# Mutating an antibody Fv against a Bacteroidales lipocalin-like protein

The target, a lipocalin-like domain-containing protein from Bacteroidales: MKKIALSAIALLLLSACGQELNTPLEGKWQMQQVESDGQVTTVDTIYFNFQNTLFMYQIYSPKSDSFRSEYGFNNMPDNNSIVIELTDNPVPVASFLPFTDWTEATRHYSVEKVDRKQLILKADNKKYTFRKF

The starting antibody Fv: VH: EVQLQESGPSLVKPSQTLSLTCSVTGDSIKRGTWSWIRKFPGNKLEYMGYIAPFGDKYYHPSLKSRISITRDTSKNQYYLQLNSVTTEDTATYYCARQLLVYWGQGTSVTVSS VL: DIVLTQSPATLSVTPGDSVSLSCRASQSIEDLLHWYQQKSHESPRLLIKYGTKLESGIPSRFSGSGSGTDFTLSINSVETEDFGMYFCQQLLTPLWTFGGGTKLEIK

Computed backbone of the complex, before any changes:
């Protein structure tokens, strides 16, 4: 019986270590507004896309009908935090950051809300409201 | 360490399709952006296109009507197809990982009758 | 489109000489330029990232300088293994254009 119990424990540990968890975060989110210092600005050209550990920051330019995209990784250290790192993919991060409000390749967010319709992230005294796209 | 290796025919007839494979070891192709570059006789380099992590693709405008870049993540391989080749497509073809730190050895392709 | 002009097209030198290779961009690309070496029958090898940053494993006799539109690759005391082609590449836009190259050859 020890061998069976040990195999079950090993199987569970491998499953937990190797499984990617589906979260409410999964999928494409369109930014709707940014709140900073009591001021609310409408923003609807920015998309965050989460696919397991992968992340895409996408910016639509209506005047040129074109997109800028930068890829990276996301992880959730706990249920209330997301860390996103852009990884020089497909362009150098330094050439992408000027089109964002990020100051470096890594951004830390706290998760105020995530459900099937809405995502609310906070960072640097700003609040970002997204809708599921 | 990431390693890339091109494979495919060394001789292709005009009007046919050139098909090349890049086999990748040392990293999963799901995570990176994977490119095809070619060098013509006379040492001119041309960036042909890439496939990105979400399956997104970018092609050089002069090639857009003839080029296809695809991948098979289960084999950790990505592919180049170039349709309707002419002698002007004679080149050494490289696969490479973004931002071109890692290159394959290159494969020489001649387009000739 | 961003055009990169490399000069001279050919440099003939004796081992031990010091040389400079030029790459000029048709518009500012900030520091977003890579330098590559390609020897006969080999793939390109990244030498310098972002105009000035030496890639890991590249000998310190190689250096890069410049930003904006004018970039220089310098080789202090050329060795016999350094002969070959040198290319610059811009990283500002996804076309990822390359310069026409400079051939470094033995005098």
């Amino acid at each position: 019986m020890k061998k069976i119990a040990l195999s079950a424990i090993a199987l569970l540990l491998l499953s937990a270590c190797g499984q990617e968890l589906n979260t409410p975060l999964e999928g494409k989110w369109q930014m709707q507004q940014v709140e900073s210092d009591g001021q609310v600005t409408t923003v609807d050209t920015i998309y965050f896309n989460f696919q397991n550990t992968l992340f895409m920051y996408q910016i639509y330019s209506p005047k040129s009908d074109s997109f800028r995209s930068e890829y990276g990784f996301n992880n959730m250290p706990d249920n209330n935090s997301i860390v996103i790192e852009l990884t020089d993919n497909p362009v150098p991060v330094a050439s992408f950051l000027p089109f964002t409000d990020w100051t470096e390749a890594t951004r830390h967010y706290s998760v105020e809300k995530v459900d099937r319709k809405q995502l609310i992230l906070k960072a640097d005294n700003k609040k970002y409201t997204f809708r599921k796209f | 360490e990431v390693q890339l290796q091109e494979s495919g025919p060394s001789l292709v007839k005009p009007s046919q399709t050139l098909s090349l494979t890049c086999s990748v070891t040392g990293d999963s192709i799901k995570r990176g952006t994977w490119s095809w570059i070619r060098k013509f006789p006379g040492n001119k380099l041309e960036y042909m296109g890439y496939i990105a992590p979400f399956g997104d693709k970018y092609y050089h405008p002069s090639l857009k009507s003839r080029i296809s870049i695809t991948r098979d993540t289960s084999k950790n391989q990505y592919y180049l197809q170039l349709n309707s080749v002419t002698t002007e497509d004679t080149a050494t073809y490289y696969c490479a990982r973004q931002l071109l730190v890692y290159w394959g050895q290159g494969t020489s392709v001649t387009v000739s009758s | 489109d961003i055009v990169l002009t490399q000069s001279p097209a050919t440099l003939s030198v004796t081992p031990g000489d010091s040389v400079s290779l030029s790459c000029r961009a048709s518009q500012s690309i900030e520091d977003l330029l890579h330098w590559y070496q390609q020897k006969s029958h080999e793939s390109p090898r990244l030498l310098i990232k972002y105009g000035t940053k030496l890639e890991s494993g590249i000998p310190s006799r190689f250096s890069g300088s410049g930003s904006g539109t004018d970039f220089t690759l310098s080789i202090n005391s050329v060795e016999t293994e350094d002969f070959g082609m040198y290319f610059c590449q811009q990283l500002l836009t996804p076309l990822w254009t390359f310069g026409g190259g400079t051939k470094l050859e033995i005098k």

Binder residues carry H: or L: for the heavy or light chain, and target residues have no prefix. Numbering is sequential along each chain, not by an antibody scheme. All structures and binding effects here are predicted rather than measured.

The site has two parts. CDR-H2 lies against strands bearing L54, F55, M56 and Y71, while both chains surround the loop from T87 to P92, which leads into a helix containing A94 and S95. Each candidate is made from the best design so far, called the parent.

## H:L99Y

H:L99, in CDR-H3, rests against D88 and P92. Following its mutation to tyrosine, the Fv is predicted to bind much more weakly. No reliable arrangement of the complex emerges, so the new contacts are unknown. The rigid ring may be too bulky for the space beside the loop.

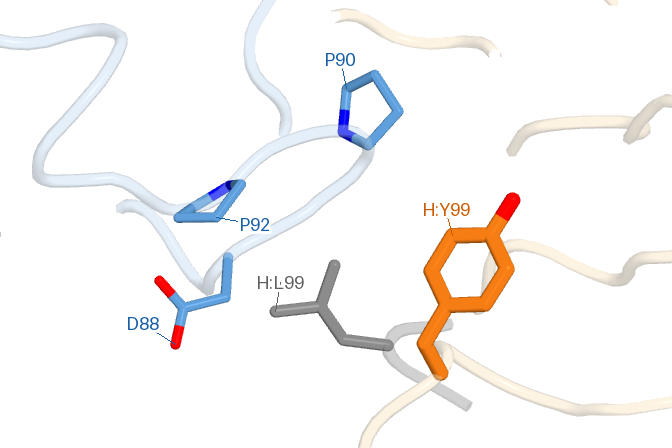
H:L99Y laid onto the parent's pose near D88, P90 and P92, with the old side chain gray, the new one orange and target residues blue. Dashes in these pictures mark polar contacts in a single prediction; the discussion ignores those that don't recur across predictions.

## H:Q98V

Next door, H:Q98 touches P90 and hydrogen-bonds to its backbone. What valine produces here is weaker predicted binding. It still touches P90, and H:F54 picks up F50, but the hydrogen bond disappears. The loop's exposed backbone probably prefers a polar partner at this position.

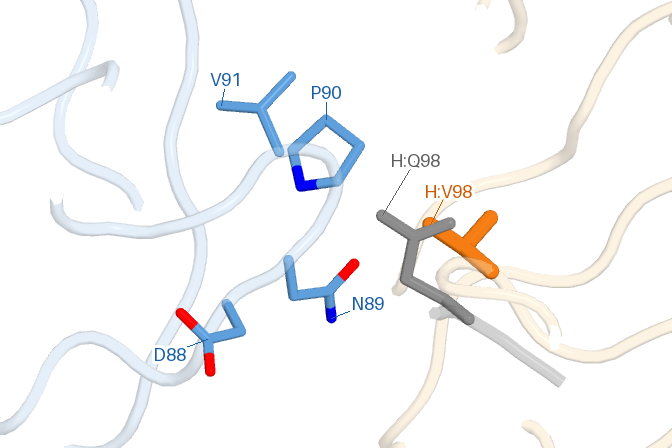
H:Q98V beside D88, N89, P90 and V91.

## H:D56A

H:D56, in CDR-H2, hydrogen-bonds to Y71. For modelled binding, the mutation to alanine is very harmful, and the Fv's placement becomes uncertain. A methyl group cannot accept a hydrogen bond from the tyrosine hydroxyl, which may explain the loss.

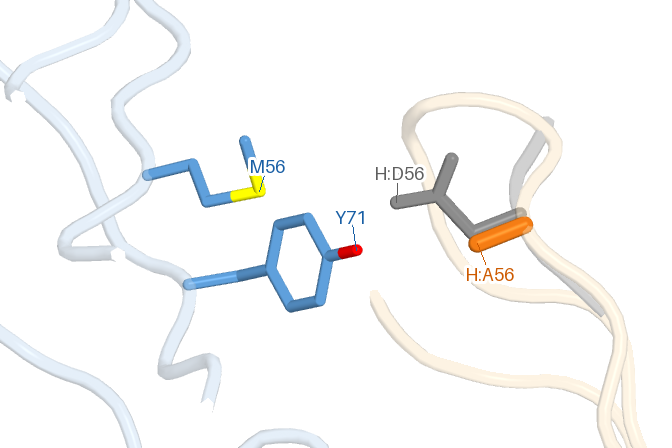
H:D56A laid onto the parent's pose, with M56 and Y71.

## H:F54R

H:F54, also in CDR-H2, sits among N49, Q51, L54, F55, M56 and Y71. The prediction for arginine here: severely impaired binding, without a dependable structure. A flexible, charged side chain is presumably a poor substitute for a flat ring on this partly hydrophobic surface.

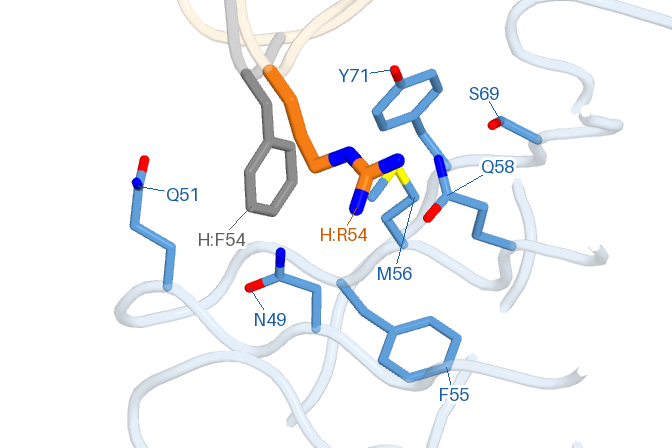
H:F54R laid onto the parent's pose, with N49, Q51, F55, M56 and Y71.

## L:Y50R

Consider arginine in place of L:Y50, the CDR-L2 residue that leans on P92. It hurts predicted binding. The arginine gives up P92 and only grazes A94. Elsewhere, H:R31 loses its backbone hydrogen bond to N89, while H:F54 gains F50. Aromatic rings pair well with proline, and losing that pairing is a plausible cost.

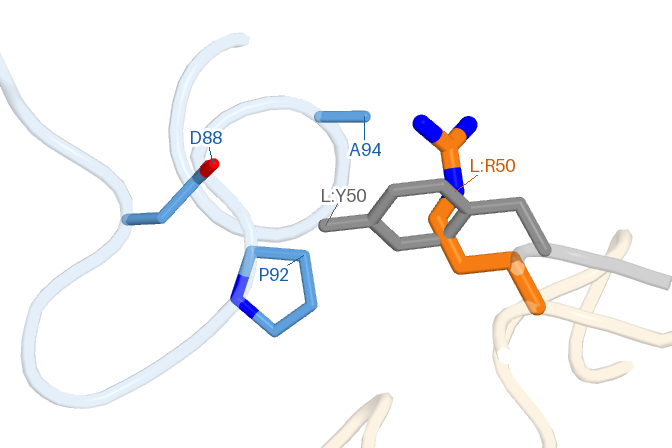
L:Y50R near D88, P92 and A94.

## H:F54S

This candidate puts serine in place of H:F54, the ring covering the strands around M56 and Y71. It is likely a far poorer binder than the parent, and cannot be positioned with confidence. With both a long and a short polar replacement faring badly, the common cause seems to be lost hydrophobic packing.

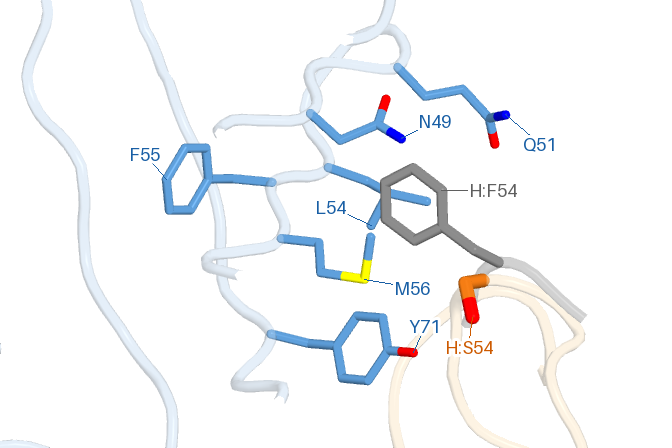
H:F54S laid onto the parent's pose, with L54, F55, M56 and Y71.

## H:P53R, H:F54L, L:L32Q and L:L91I

H:P53 touches Y71, beside H:F54 on the strands. L:L32 in CDR-L1 contacts P92 and S95, and L:L91 in CDR-L3 contacts P92. Following mutation to arginine, leucine, glutamine and isoleucine, respectively, binding is expected to be much weaker. The model offers no trustworthy contacts, and because both parts of the site are disturbed, no single mutation can be blamed.

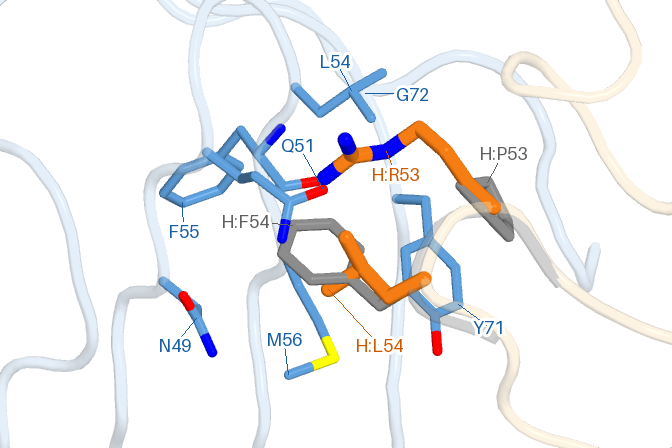
H:F54L and H:P53R laid onto the parent's pose, with L54, F55, M56 and Y71.

## L:L32F

Here L:L32, lying against P92 and S95, changes alone. What phenylalanine produces is tighter predicted binding, and this candidate becomes the parent.

The ring keeps both contacts and adds A94, probably covering the junction of loop and helix more fully. H:R31 now reaches L54, and L:P94 reaches V91. H:Q98 shifts from P90 to N89, giving up its hydrogen bond to P90, so that particular bond appears dispensable.

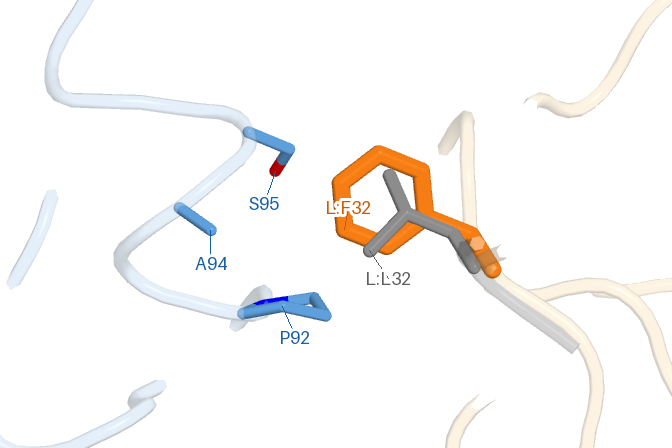
L:L32F with P92, A94 and S95.

## L:F32S

Serine now replaces L:F32, which spans P92, A94 and S95. For computed binding, the mutation is very harmful. Serine makes no lasting contact with the target. H:P53 also loses N89 and L:P94 loses V91, although H:Q98 regains P90. This supports the idea that the position needs a broad, nonpolar side chain.

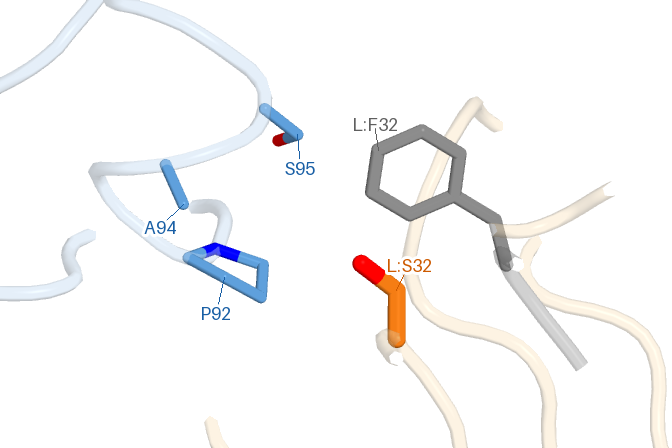
L:F32S with P92, A94 and S95.

## H:D56N and L:Y50F

H:D56, hydrogen-bonded to Y71, becomes asparagine, and L:Y50, against P92, becomes phenylalanine. The prediction for this pair: greatly impaired binding, with no convincing fit to the target. Both mutations roughly preserve shape, so the lost charge, the lost hydroxyl or both may matter.

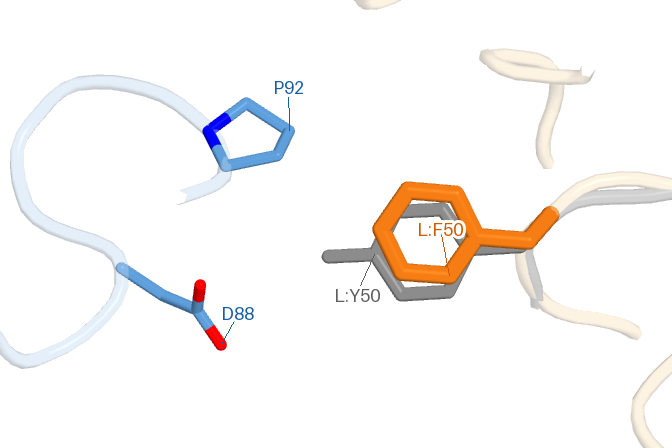
L:Y50F laid onto the parent's pose, with D88 and P92.

## H:R31S and H:G32K

In CDR-H1, H:R31 contacts L54 and F73 and makes a backbone hydrogen bond to N89, which H:G32 just brushes. Now take serine and lysine in their places. Together they help predicted binding, and both are carried forward.

H:S31 keeps F73 and the hydrogen bond but lets go of L54, while H:K32 still hardly reaches N89. The new interaction is next door, where H:T33 gains a backbone hydrogen bond to N89. The pair may subtly reposition CDR-H1, though their contributions cannot be separated.

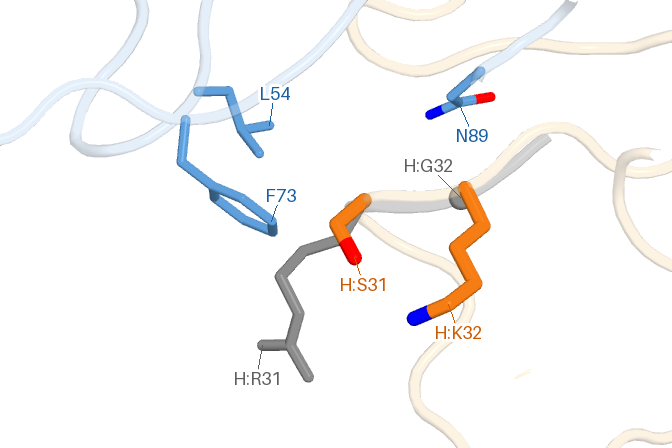
H:R31S and H:G32K with L54, F73 and N89.

## H:P53K and L:F32D

H:P53 now touches Y71 and N89, while L:F32 covers P92, A94 and S95. With lysine and aspartate in their places, the candidate is likely a much poorer binder than the parent. Its position on the target is unresolved. Either mutation could be costly, since each puts a charge where a nonpolar ring made contact.

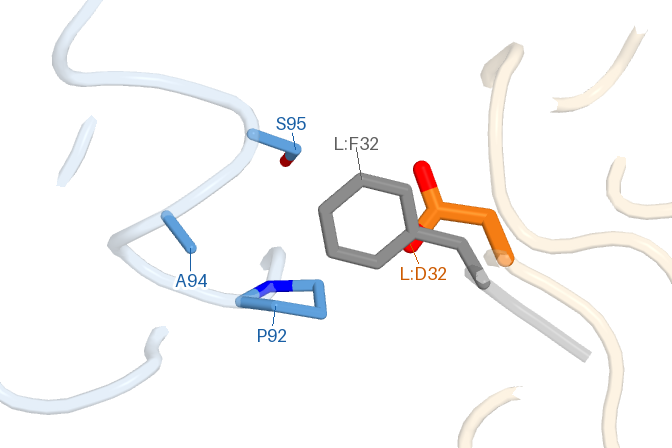
L:F32D laid onto the parent's pose, with P92, A94 and S95.

## L:W96Y

L:W96, in CDR-L3, lies against P90 and V91. Following its mutation to tyrosine, the Fv is predicted to bind about as strongly as before, and the parent is retained. Tyrosine exchanges that packing for a hydrogen bond to the P90 backbone, apparently an even trade.

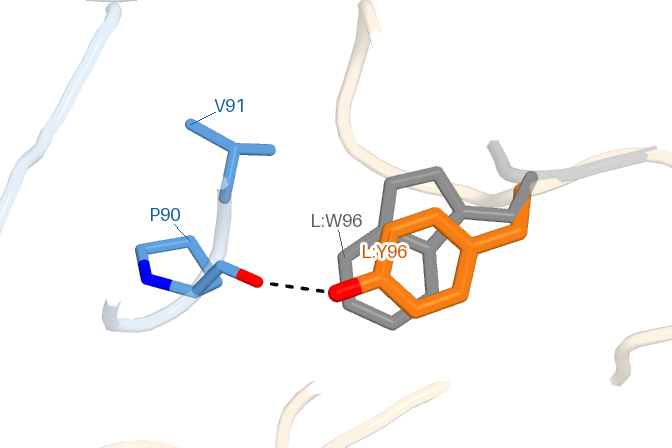
L:W96Y with P90 and V91.

## H:Y50F, H:D56H, H:L99V and L:L91E

In the parent, H:Y50 of CDR-H2 touches P90, and H:D56 both touches and hydrogen-bonds to Y71. H:L99 meets D88, V91 and P92, and L:L91 meets P92. What these four mutations produce is far weaker predicted binding.

Yet the new residues keep all those contacts, and H:H56 even adds M56, so their contacts do not explain the result. H:Q98 does lose its contact with N89 and a hydrogen bond to the D88 backbone. Placing glutamate's charge against the nonpolar P92 might also contribute, but that effect is not isolated.

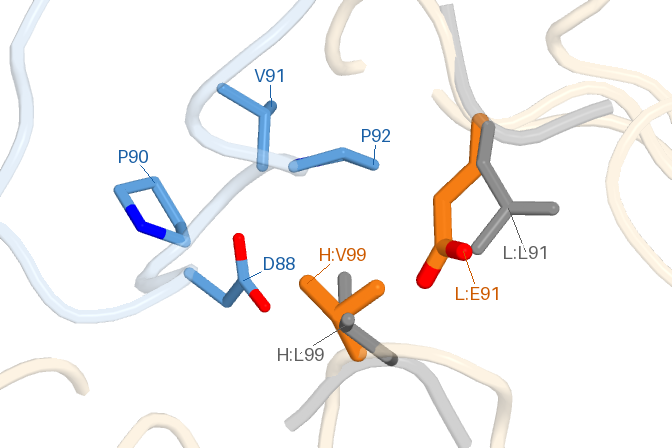
H:L99V and L:L91E with D88, P90, V91 and P92.

## H:Q98H, L:L92M, L:P94A and L:W96Y

H:Q98 touches N89 and hydrogen-bonds to the backbones of T87 and D88. In CDR-L3, L:L92 skims S95, L:P94 touches V91, and L:W96 covers P90 and V91. For modelled binding, mutating all four is beneficial, and the set is kept.

H:H98 retains the D88 bond, though not the T87 one, and contacts N89 and P90. L:M92 makes a backbone hydrogen bond to S95, L:A94 touches P90, and L:Y96 bonds to the P90 backbone. Meanwhile, H:T33 loses its backbone bond to N89, H:Y50 loses P90, and H:L99 loses D88. Since L:W96Y alone changes little, the gain probably comes from the other mutations or from the combination.

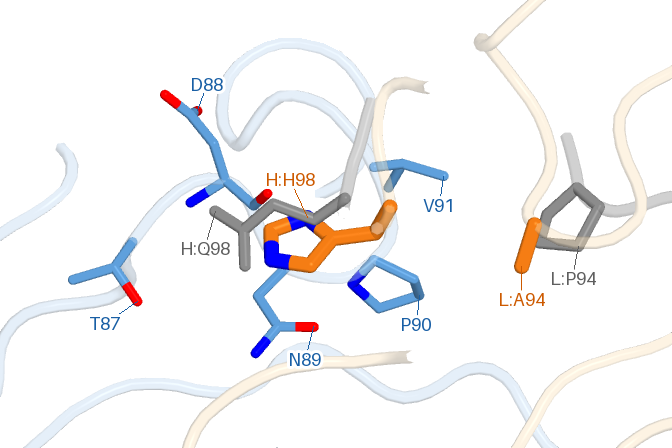
H:Q98H and L:P94A with T87, D88, N89, P90 and V91.

## The final design and what the target wants

The best design overall: VH: EVQLQESGPSLVKPSQTLSLTCSVTGDSIKSKTWSWIRKFPGNKLEYMGYIAPFGDKYYHPSLKSRISITRDTSKNQYYLQLNSVTTEDTATYYCARHLLVYWGQGTSVTVSS VL: DIVLTQSPATLSVTPGDSVSLSCRASQSIEDFLHWYQQKSHESPRLLIKYGTKLESGIPSRFSGSGSGTDFTLSINSVETEDFGMYFCQQLMTALYTFGGGTKLEIK

It carries H:R31S, H:G32K, H:Q98H, L:L32F, L:L92M, L:P94A and L:W96Y. Its interface is confidently modelled, and its predicted binding is far better than that of the starting Fv.

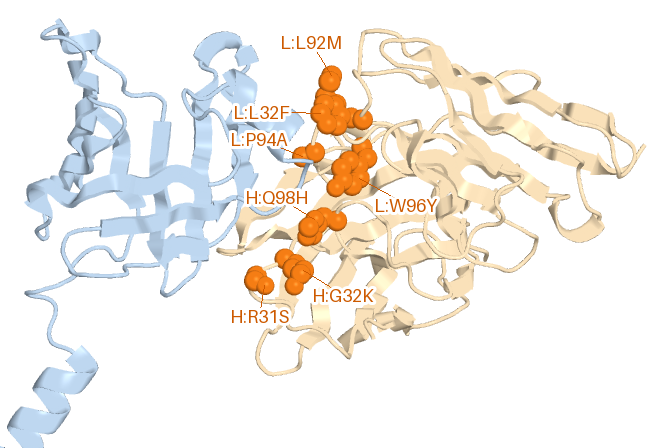
The final complex, with the target pale blue, the binder pale orange and side chains that differ from the start as orange spheres.

On the strands, the predictions favor phenylalanine at H:54 and aspartate at H:56 to hydrogen-bond with Y71. Around P92, they favor aromatic rings at L:32 and L:50, with leucines retained at H:99 and L:91. Along the rest of the loop, they favor hydrogen-bonding partners: histidine or glutamine at H:98 for the backbone, and H:S31 and H:T33 for N89. L:96 accepts tryptophan or tyrosine.

The predictions argue against serine or arginine at H:54, serine at L:32, arginine at L:50 and tyrosine at H:99, and against removing the polar group at H:56 or H:98. New charges at H:53, L:32 and L:91 also look risky, although that evidence comes only from combined mutations.